# Mutational analysis of a minibinder against a bacterial CBS-domain protein

The starting design was a 71-residue minibinder that rested two helices and their connecting loop against its target, a putative bacterial signal transduction protein with CBS domains.

Target sequence: MTQVRDLMTPMPQTIGFDISVEKALEIMKECACHHLPVLDGGKLVGVLSDRDLSMARHDSNDVKAEHLVKDLMSDAPIVIEPSAEINTAIRTMLDNKINSLIVRVEGNQPWGILTSTDLLRHIVEKT

Starting design: SPPSEETLEEIHKESFELYLLIKESRKFKGKSDEEILKYFRKNADEMKEYLKKYGLDPVEEMKRAIKKYGQ

The site consisted mostly of target loops. Binder helix 1 covered target M8, P10, M11 and W111, while helix 2 met P10, M11, L39 and Q109. All structures and binding effects described here were computed and would need testing by experiment.

## Round 1: E14P + S25Y + A44L

Binder E14 lay near the like-charged target E106, S25 rested on P10, and A44 grazed M11 and Q109. Introducing these mutations sharply decreased predicted affinity, and no reliable pose emerged. Proline may have disrupted helix 1, although its effect was not isolated.

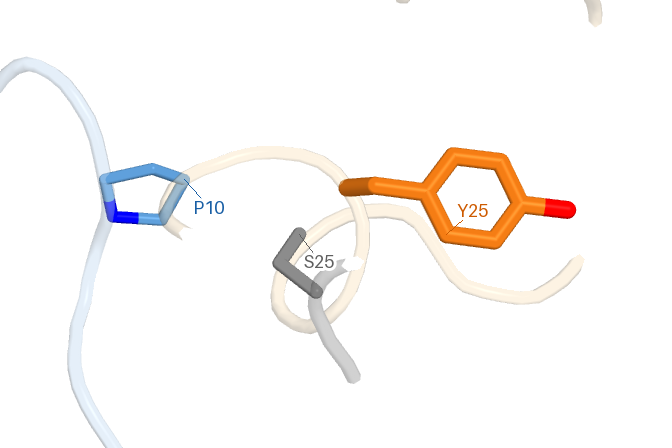
S25Y overlaid on the earlier pose beside target P10, with the old side chain gray, the new one orange and the target blue. Only one of the repeated predictions is pictured each time, with dashes for its possible hydrogen bonds; a bond that most other predictions lack is treated as absent in the text.

## Round 2: E17W + R26N

Binder E17 lay against target W111, and loop residue R26 formed a salt bridge with target E125. With both mutations, affinity was expected to fall steeply. The variant could not be placed with confidence, possibly because neutral asparagine cannot preserve the charge pair.

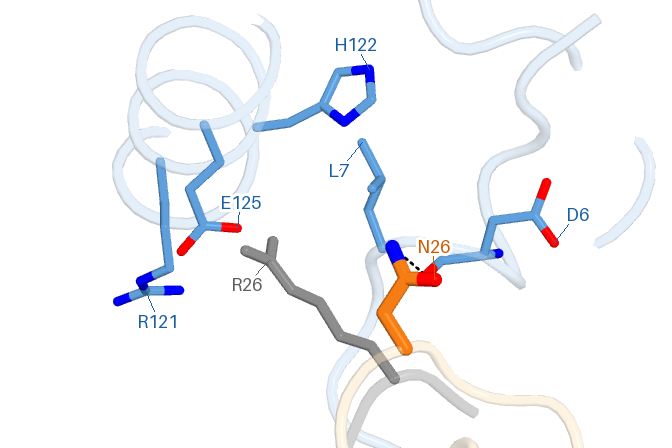
R26N near target D6, H122 and E125.

## Round 3: R26V + A44M

The binder's R26, paired with target E125, was changed along with A44 at the interface edge. The pair was predicted to weaken the interaction greatly and gave no dependable pose. Either the lost charge or the added bulk could have been responsible.

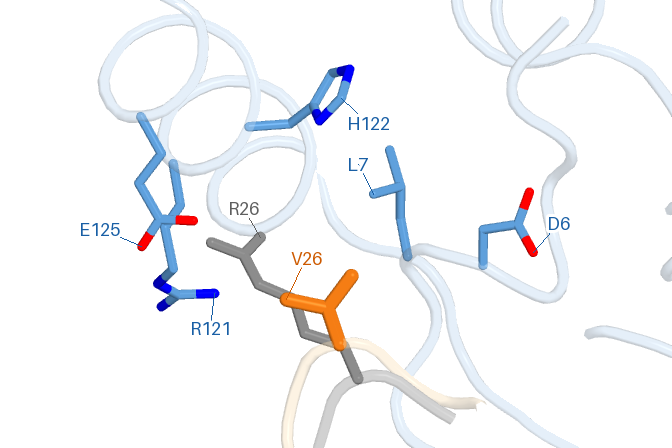
R26V near target L7, H122 and E125.

## Round 4: S25Y + R26K

These neighboring binder loop residues contacted target P10 and E125, respectively. In modelled binding, the advantage went to the running best, and the variant's placement was uncertain. Retaining a positive charge was evidently insufficient, perhaps because tyrosine crowded P10.

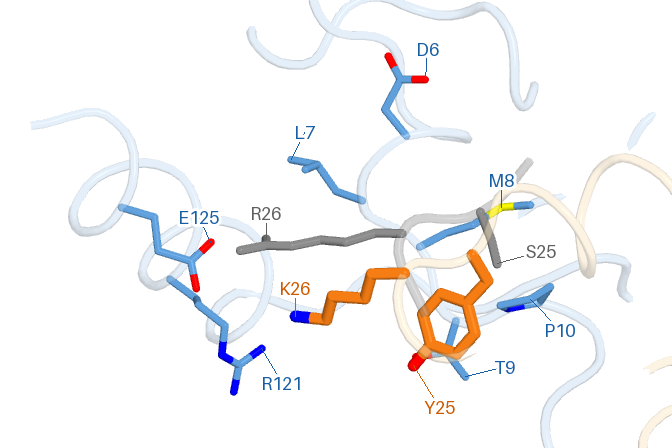
S25Y + R26K with target D6, P10 and E125.

## Round 5: R26E + K27D + Y39H

Binder R26 paired with target E125, K27 brushed T9, and Y39 covered P10 while hydrogen bonding to the P10 and M11 backbone. Introducing the three mutations greatly decreased computed affinity, leaving no trustworthy pose. A more acidic loop may have repelled target E125.

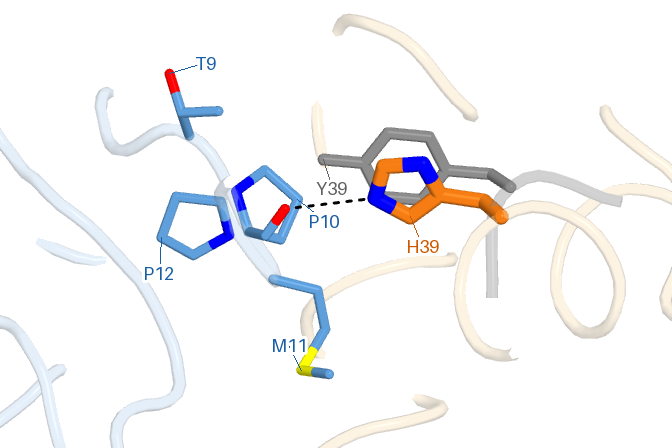
Y39H beside target T9, P10, M11 and P12.

## Round 6: E17F + L18Q

In binder helix 1, E17 touched target W111, and L18 touched both M11 and W111. With this pair, predicted affinity fell substantially. No clear pose formed; polar glutamine was plausibly a poor match for those two nonpolar side chains.

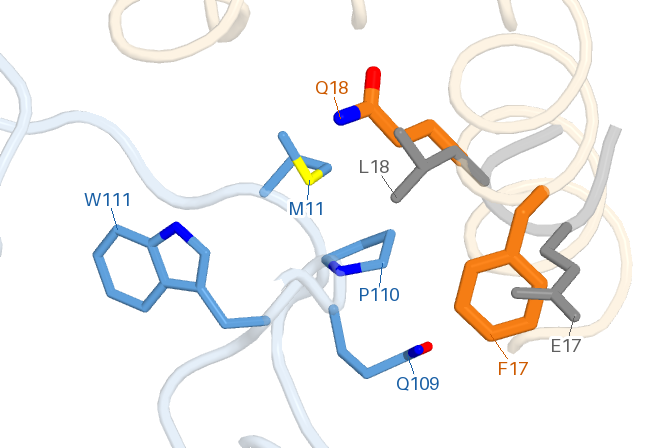
E17F + L18Q with target M11 and W111.

## Round 7: S25Y + R26Y + F40L

Binder S25, R26 and F40 contacted target P10, E125 and M11, respectively. The combination severely weakened the modelled interaction and yielded no reliable contacts to explain why. Two bulky rings may have been difficult for the loop to accommodate.

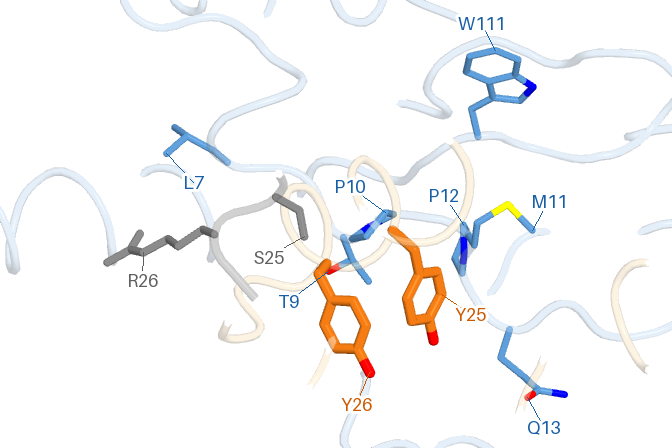
S25Y + R26Y overlaid on the earlier pose near target L7, P10 and M11.

## Round 8: L18K + N43R + E46A

Binder L18 lay against target M11 and W111, N43 against M11, and E46 against L39 and Q109. Predicted binding was roughly tied, so the starting design remained the running best.

The pose shifted: K18 kept only M11, R43 hydrogen bonded to the M11 backbone as Y39 released it, and A46 just reached Q109. Binder R26 gained contacts with target L7 and H122. Gains and losses may have cancelled.

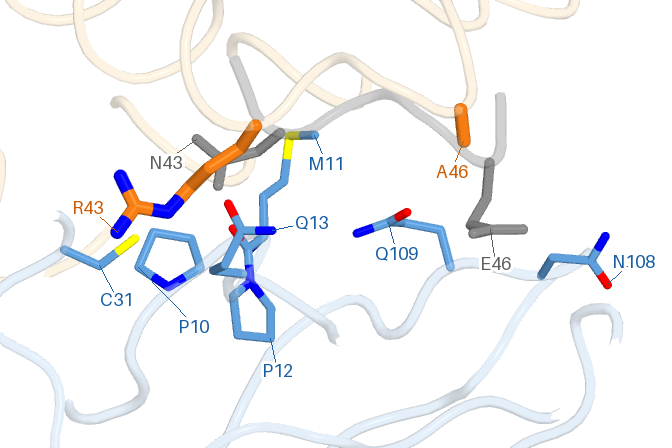
N43R + E46A with target M11 and Q109.

## Round 9: N43R + E46A

Only two binder residues changed: N43, on target M11, and E46, on target L39 and Q109. Introducing the pair greatly increased predicted affinity, and it was carried forward as the running best.

R43 lay along M11 and took over the hydrogen bond to its backbone from Y39. The binder backbone at R43 and M47 bonded to target Q109, A46 touched Q109, and Y50 reached G107. The small alanine may have let helix 2 settle closer, although the two mutations were not separated. Round 8 differed only by L18K, implying that lysine there had erased a large gain.

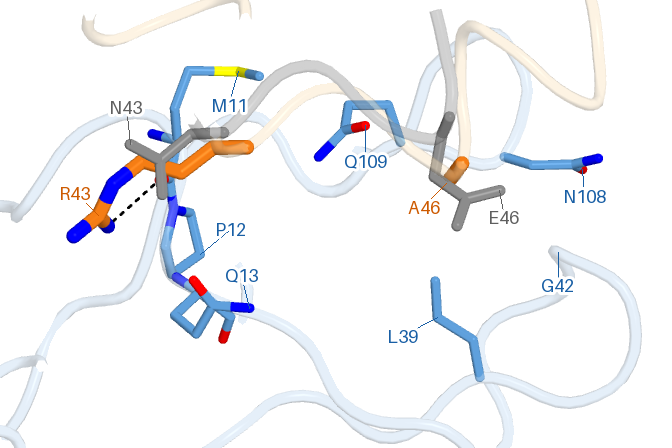
N43R + E46A with target M11, L39 and Q109.

## Round 10: E17W + R43K

Binder E17 now touched target W111 and formed a salt bridge with R104, while R43 engaged M11 and Q109. With both replaced, affinity was expected to drop sharply, and the pose was unresolved. Tryptophan cannot form that salt bridge, and lysine has fewer hydrogen-bonding options than arginine; either could have mattered.

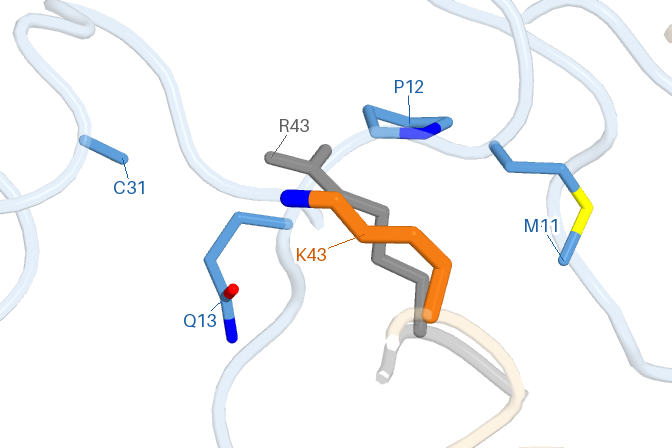
R43K beside target M11, P12 and Q13.

## Round 11: L21F + F40Y + Y50E

Binder L21 contacted target R5, M8, P82 and W111, F40 lay on M11, and Y50 on G107. These mutations strengthened the predicted interaction and joined N43R + E46A in the running best.

F21 nestled among target M8, P10, P82, V103, R104, W111 and G112. Y40 retained M11, and E50 only skimmed Q109. Binder R26 gained a hydrogen bond to the target D6 backbone, while R43 lost its bond to Q109. Better filling of a largely nonpolar pocket by the ring was a plausible explanation, though L21F was not tested alone.

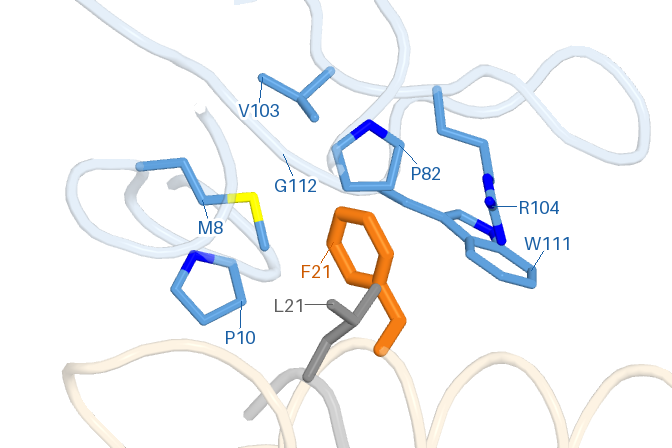
L21F among target M8, P10, P82, V103 and W111.

## Round 12: L18I + F21A + E50M

Binder L18 touched target M11 and W111, F21 occupied the pocket, and E50 grazed Q109. Modelled binding favored the running best by a wide margin. I18 kept both partners and M50 had no stable contact, while A21 scarcely reached M8 and P10. The emptied pocket was the likeliest cause.

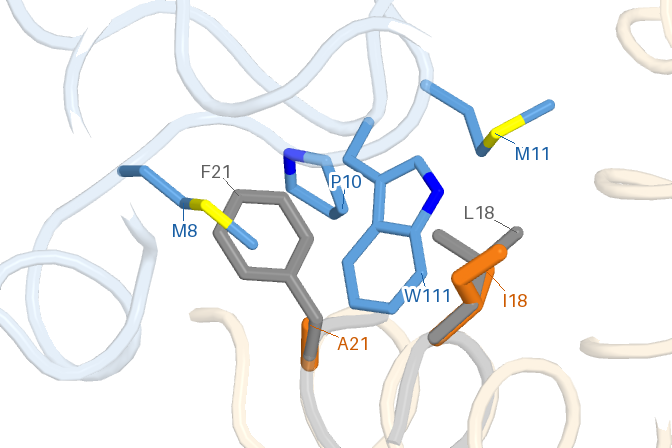
L18I + F21A with target M8, P10, M11 and W111, the earlier binder overlaid on the new pose.

## Round 13: L18Q + F28L

Binder L18 spanned target M11 and W111, and loop residue F28 rested on P10. Introducing these mutations markedly decreased computed affinity. Q18 lost M11, L28 hardly met P10, and F21 lost V103 and G112. The salt bridge from binder E24 to target R5 also disappeared. New contacts from A46 and E49 apparently could not offset the looser central packing.

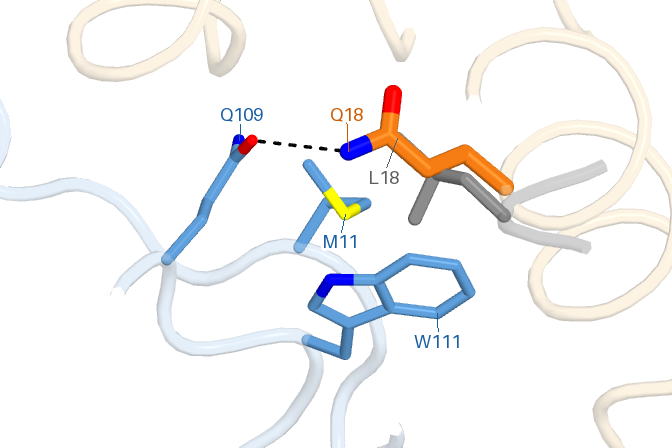
L18Q with target M11, Q109 and W111.

## Round 14: L18M + Y39L + R43Q

Binder L18 contacted target M11 and W111, while Y39 and R43 hydrogen bonded to the P10 and M11 backbone, respectively. With these mutations, predicted affinity held about steady, and the running best was retained.

M18 kept both partners, L39 lay on M11, and Q43 touched M11 and P12. New hydrogen bonds from binder M47 and K48 to target Q109 may have helped compensate for those lost.

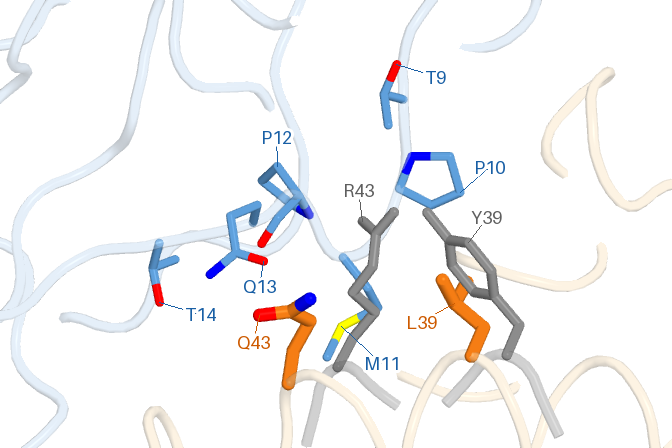
Y39L + R43Q with target P10, M11 and P12.

## Round 15: E17A + L18P + E50Y

Binder E17 and L18 shared target W111, L18 also touched M11, and E50 brushed Q109. This set greatly weakened the predicted interaction. Binder positions 14, 17 and 18 all lost W111, Y40 lost M11, and Y50 found no lasting partner. Proline may have distorted helix 1.

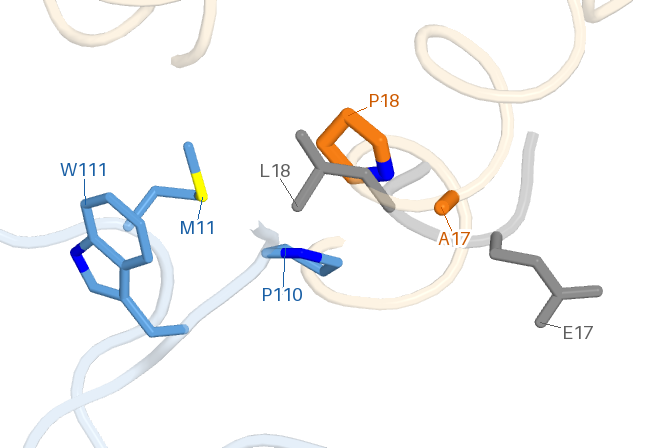
E17A + L18P with target M11, P110 and W111.

## Round 16: Y39Q + A46G

Binder Y39 covered target P10 and bonded to its backbone, while A46 lightly touched L39 and Q109. The running best held a large advantage in computed binding, and the variant had no credible pose. Glutamine may have offered too little nonpolar surface, or glycine may have loosened helix 2.

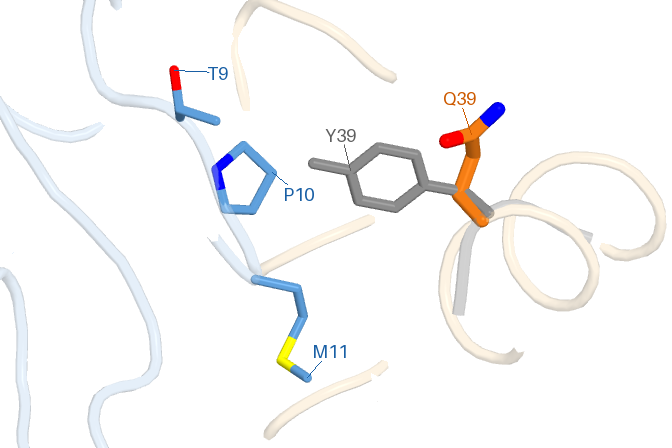
Y39Q overlaid on the earlier pose beside target T9, P10 and M11.

## Final design: L21F + F40Y + N43R + E46A + Y50E

The best design overall came from round 11 and was predicted to bind far better than the start, with a confidently modelled interface.

Final sequence: SPPSEETLEEIHKESFELYLFIKESRKFKGKSDEEILKYYRKRADAMKEELKKYGLDPVEEMKRAIKKYGQ

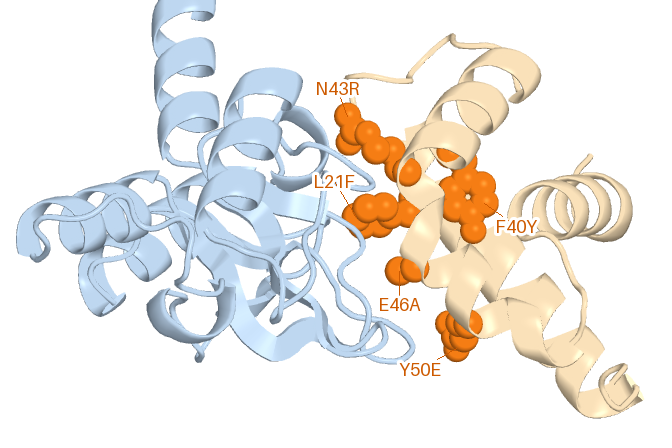
The final complex, with the target pale blue, the binder pale orange and the mutated side chains as orange spheres.

## What the predictions favored

The predictions favored nonpolar coverage of target P10, M11 and W111. On the binder, this meant phenylalanine filling the pocket at position 21 and a hydrophobic residue such as leucine at 18, supported by I22, F28 and aromatic rings at 39 and 40. In helix 2, arginine at 43 was favored together with alanine at 46. Hydrogen bonds from Y39 and R43 to the target backbone suited the exposed loop, although L18M + Y39L + R43Q performed comparably without them.

The clearest substitution to avoid was lysine at 18. Variants with glutamine at 18, alanine at 21, proline or glycine in the helices, tyrosine at 25, or replacements of E17 or R26 also fared poorly in prediction, but always alongside other mutations, so their individual costs remained uncertain.